The surface this nanobody covers is a patch of strands and neighbouring loops, mixing hydrophobic and charged side chains, on the RCK C-terminal domain of the putative transport protein PBPRA2144 from Photobacterium profundum.

Target: KEAEEFEVQNGHKKQNLHTLNVAIRNPNLNGLQLKDVPALAEGDIVCSRLKRGEKLHVPRPDTRIETNDLLHLVGAKHALEKARLVIGE

Starting nanobody: EVQLVESGGGLVQAGGSLRLSCVASGIDLEDNALAWYRQPPGNERDWVATIFQDNKLYADSVKGRFTVSRDNAKNTLYLQMNSLEPEDTATYYCWDFEEEIWGQGTLVTVSS

All structures and binding changes here come from computation, not experiment. Numbering runs sequentially along each chain rather than by an antibody scheme. Each design mutates the parent, the best binder so far, and is compared with it.

Would I regret ordering N32T with N55W, as far as binding goes?

Prediction: Probably; binding gets much worse. Binder N32, in CDR1, hydrogen-bonds to target R49, while N55, in CDR2, only grazes target I45 and V46. The mutant has no reliable placement on the target. Threonine may lose the bond, or tryptophan may be too bulky.

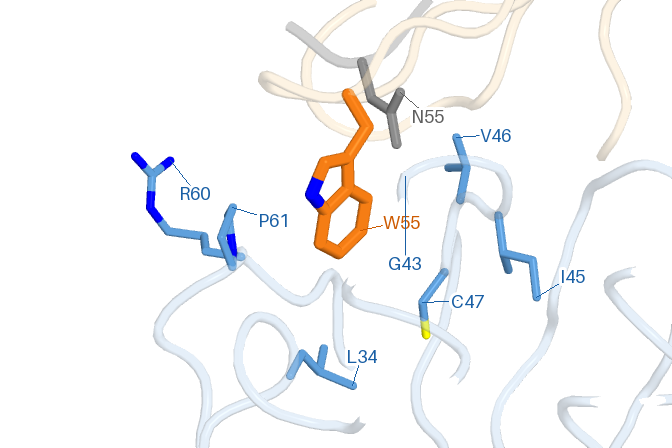
N55W near target I45 and V46, with the old side chain gray, the new one orange and target residues blue. Dashes in these pictures mark polar contacts in a single prediction; the text counts only contacts that most of the models share.

Can you tell me whether binding gets worse or better with L57Y?

Prediction: Much worse, most likely. Binder L57, in CDR2, rests against target D44. The tyrosine design cannot be positioned with confidence, perhaps because a polar hydroxyl tip fits this spot poorly.

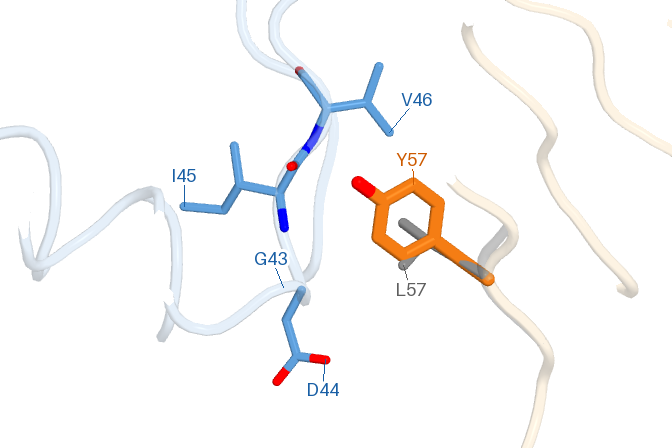
L57Y laid onto the parent's pose, near target D44 and V46.

Does L57R with E98S strengthen binding?

Prediction: No, binding gets far weaker, and no clear complex emerges. Binder E98, in CDR3, hydrogen-bonds to target S48 and forms a salt bridge with R49. Serine cannot supply that charge, though replacing the leucine against target D44 may also hurt.

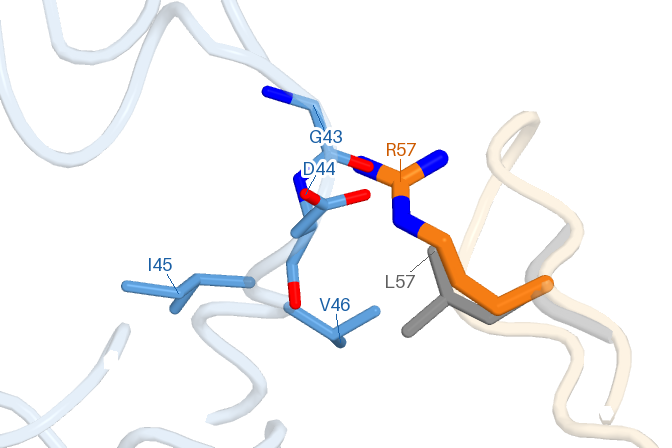
L57R laid onto the parent's pose, near target D44 and V46.

Does N32L weaken or strengthen association with the target?

Prediction: Weakens it greatly. Leucine is close to asparagine in size, but its side chain cannot hydrogen-bond to target R49. The binding geometry becomes uncertain, suggesting that the amide matters.

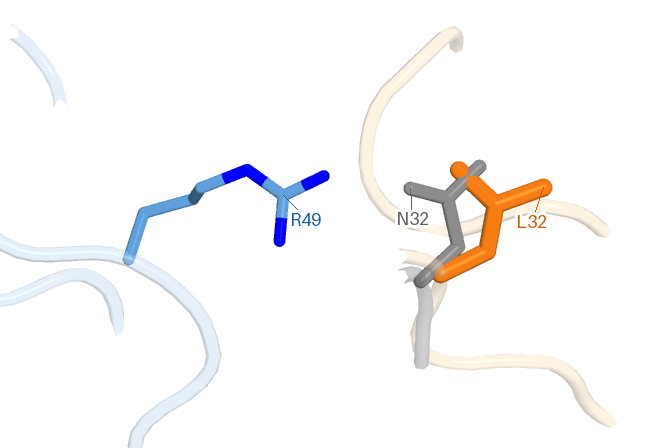
N32L beside target R49.

Is F52I with L57R affinity-enhancing, affinity-reducing or affinity-neutral?

Prediction: Strongly affinity-reducing, with no dependable pose. Binder F52, in CDR2, lies against target V46, S48 and V58, and isoleucine may not replace its flat ring. Arginine at 57 could in principle pair with target D44, but neither design carrying it shows a benefit.

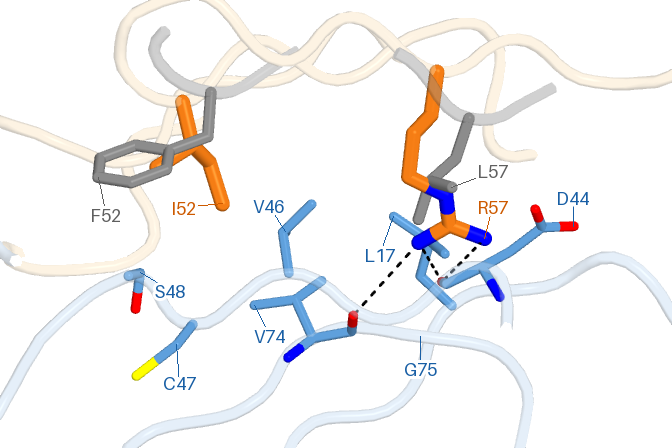
F52I and L57R near target D44, V46 and S48.

Is D31G with A59I an order I'd regret?

Prediction: Probably; binding drops sharply and the placement is unresolved. Binder D31, in CDR1, touches target V58 and makes a backbone hydrogen bond to R49. Glycine could loosen that loop, or isoleucine could crowd target Q15, which binder A59 only brushes.

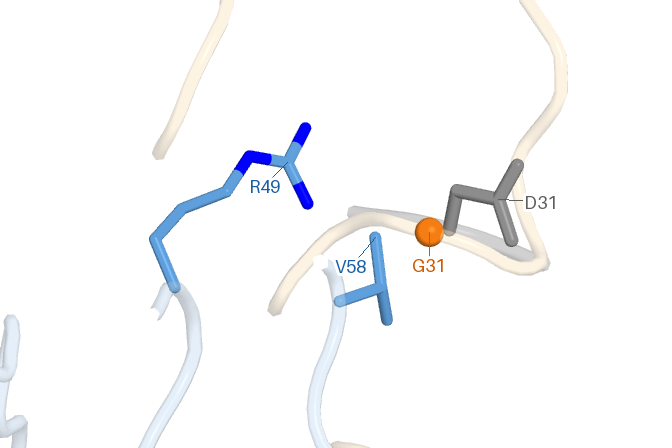
D31G near target R49 and V58.

Is binding worse or better with N32R and F52L?

Prediction: Much worse, most likely. Arginine brings positive charge to the position bonded to target R49, while leucine removes the ring from target V46, S48 and V58. Either could explain why no convincing complex appears.

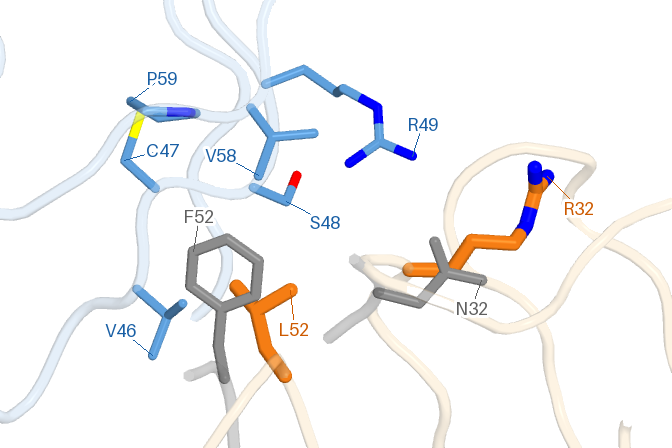
F52L and N32R near target V46, S48, R49 and V58.

Does F52K with F97R make the binder hold more tightly?

Prediction: No, binding gets far weaker. Binder F97, in CDR3, covers target L17, T19 and V74. Both mutations put charges where rings meet largely nonpolar surface, a plausible reason the design finds no clear position.

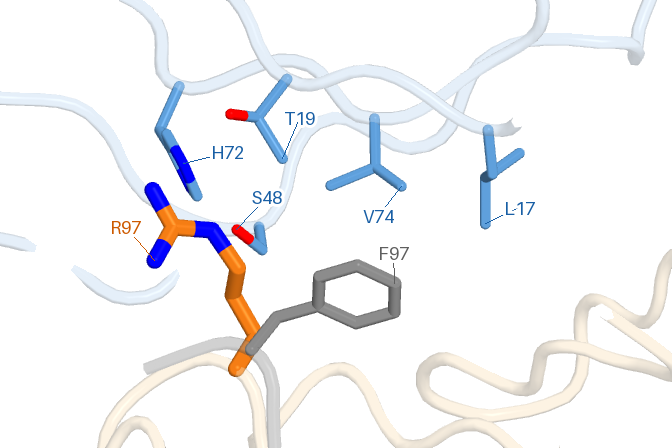
F97R laid onto the parent's pose, near target L17, T19 and V74.

Does L57F with E98D weaken or strengthen the association?

Prediction: Strengthens it. Binder F57 keeps leucine's contact with target D44 and also reaches V46. The shorter D98 retains the hydrogen bond to target S48 and the salt bridge with R49. Extra packing may explain the gain, but neither mutation is tested alone. Both carry forward into the new parent.

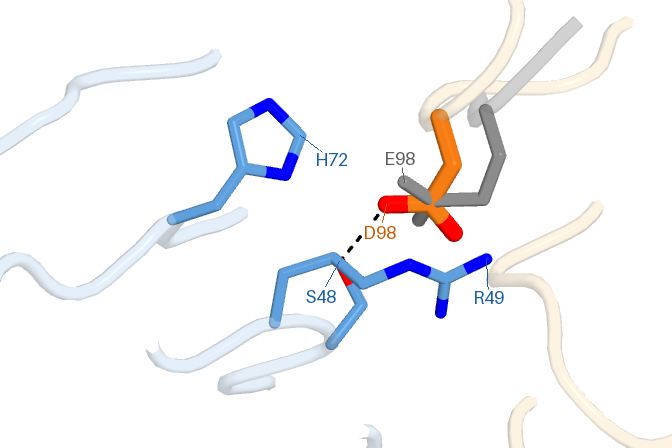
E98D near target S48, R49 and H72.

How would you categorise the effect of D31T with D98K on affinity?

Prediction: Strongly affinity-reducing, leaving no trustworthy pose. Lysine at 98 probably turns attraction to target R49 into repulsion. Threonine at 31 removes another negative charge near that arginine and may contribute.

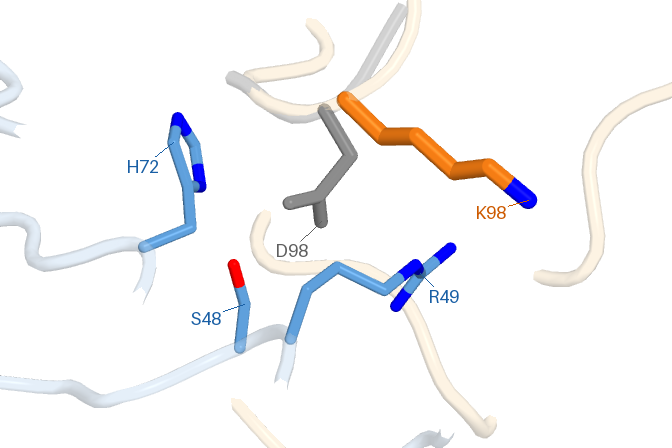
D98K laid onto the parent's pose, near target S48 and R49.

Would I be sorry to order N32F with F52I?

Prediction: Probably; binding gets much worse. The design gives up both the amide bonded to target R49 and the ring on target V46 and S48. Its orientation is uncertain, and either loss might be responsible.

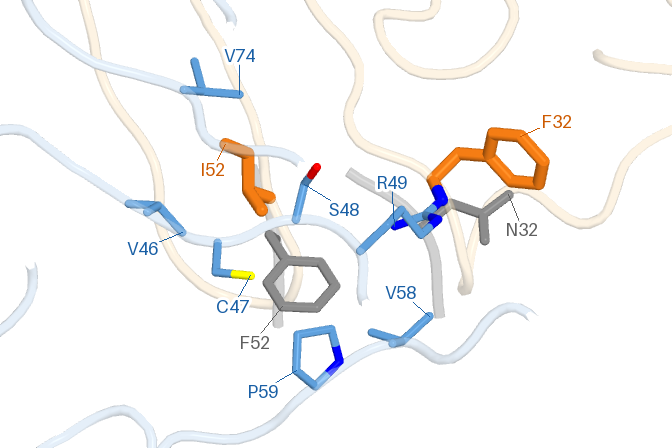
F52I and N32F near target V46, S48 and R49.

Can you tell me which way binding moves with E99N?

Prediction: Most likely neither way. Binder position 99, in CDR3, makes no lasting target contact as glutamate or asparagine, so its charge seems to matter little. The parent keeps E99.

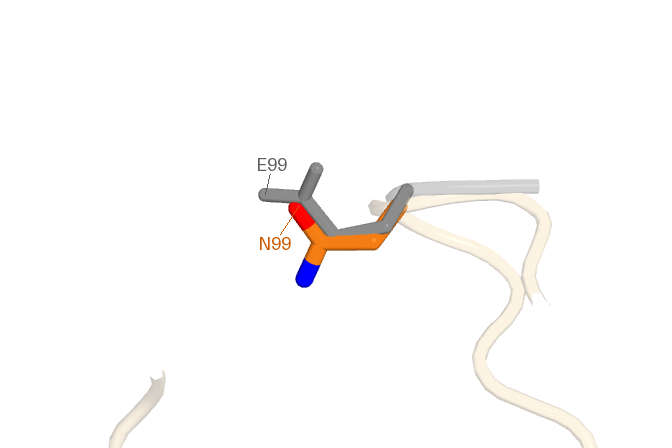
E99N, with no target residue close enough to be drawn.

Does F52Y strengthen binding to the target?

Prediction: No, binding gets far weaker, and the complex is poorly defined. Tyrosine keeps the ring that meets target V46 and S48, adding only a hydroxyl. That group may lack room or a hydrogen-bond partner.

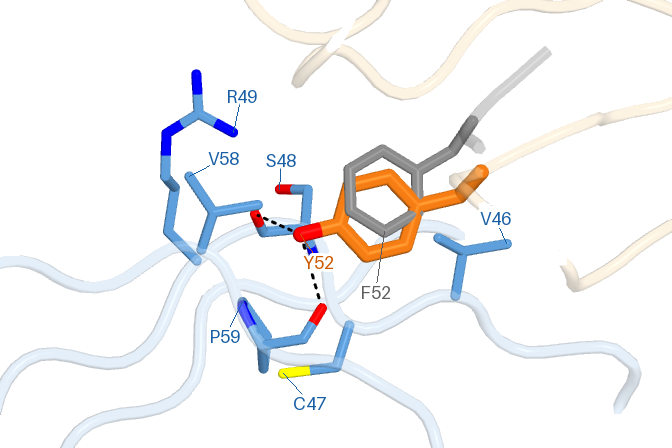
F52Y near target V46, S48 and V58.

Does D31R with F97W loosen or tighten the association?

Prediction: Loosens it greatly, with no reliable placement. Arginine at 31 may repel target R49, and tryptophan may be too large for phenylalanine's place on target L17, T19 and V74. Their effects cannot be separated.

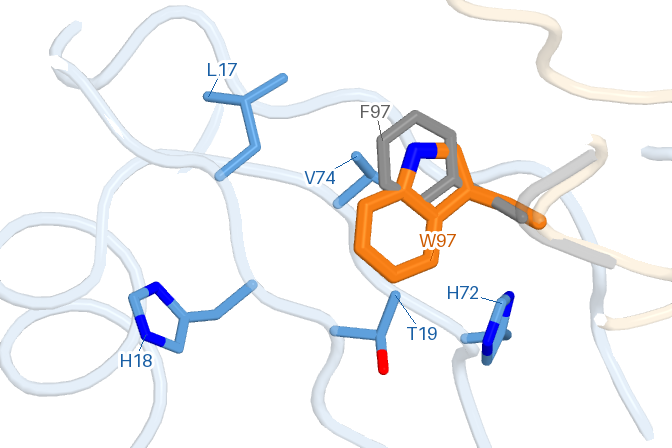
F97W laid onto the parent's pose, near target L17, T19 and V74.

Does A33N count as affinity-enhancing, affinity-reducing or affinity-neutral?

Prediction: Strongly affinity-reducing. Binder A33, in CDR1, only skims target V46 and S48, yet asparagine leaves the pose in doubt. The light contact may mark a narrow gap unsuited to a larger, polar group.

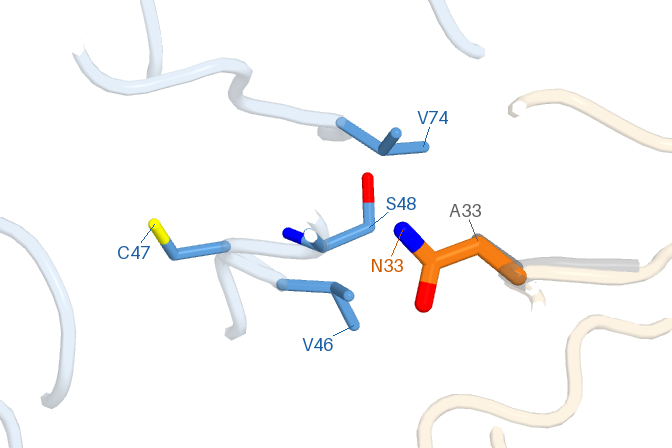
A33N laid onto the parent's pose, near target V46 and S48.

Is F57Y something I'd regret ordering?

Prediction: Probably; binding falls steeply and no convincing complex emerges. Binder F57 sits against target D44 and V46. Since that ring is accommodated, the added hydroxyl is the likely problem, consistent with L57Y.

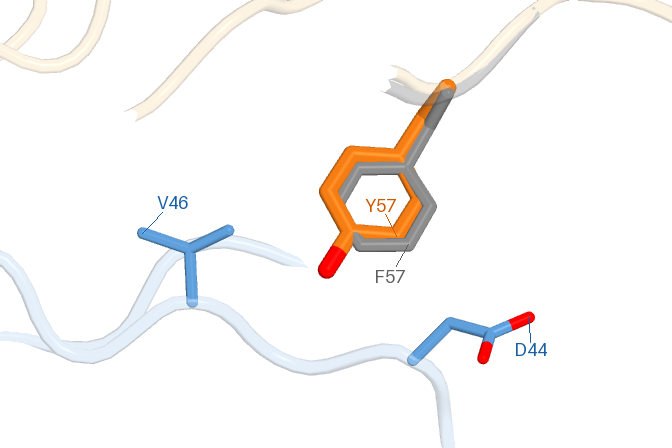
F57Y laid onto the parent's pose, near target D44 and V46.

Does binding get worse or better with N55K?

Prediction: Better, most likely. Binder N55 has no persistent target contact in the parent. K55 lies against target V46 and hydrogen-bonds to the backbone of A41, G43 and I45. Its slender chain apparently delivers a positive tip to carbonyl oxygens, which tryptophan cannot do. Meanwhile, binder F57 trades target V46 for L17, and binder D46 loses a salt bridge with target K14. The mutation is kept.

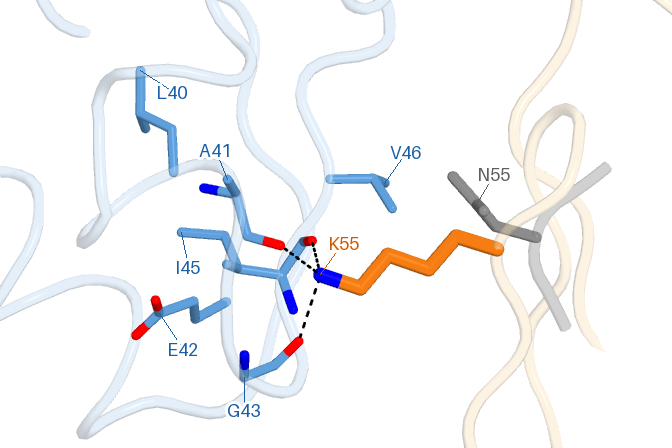
N55K near target A41, G43, I45 and V46.

The best design combines N55K, L57F and E98D. It is predicted to bind far better than the starting nanobody, with a confidently modelled interface.

Final nanobody: EVQLVESGGGLVQAGGSLRLSCVASGIDLEDNALAWYRQPPGNERDWVATIFQDKKFYADSVKGRFTVSRDNAKNTLYLQMNSLEPEDTATYYCWDFDEEIWGQGTLVTVSS

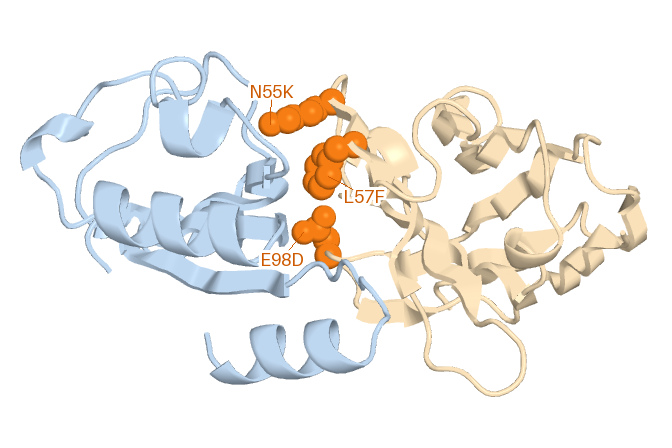
The final complex, with the target pale blue, the binder pale orange and the mutated side chains as orange spheres.

What does this target want from a binder?

The predictions favor phenylalanines at binder position 52, on target V46, C47 and S48; at 57, on target L17, D44 and I45; and at 97, on target L17, T19 and V74. Around target R49, they favor asparagine at binder position 32 and acidic residues at 31 and 98. Lysine at 55 adds bonds to the target's backbone. Evidence for positions 31, 97 and 98 comes only from paired mutations.

Other modelled contacts go untested: binder E44 with target K14, W47 with target Q15 and L17, T50 with target L17, Q53 with target P59, and D60 with target Q15.

The predictions argue against tyrosine at binder positions 52 and 57, leucine at 32 and asparagine at 33. Less directly, they discourage positive charge near target R49 and charged replacements for the phenylalanines.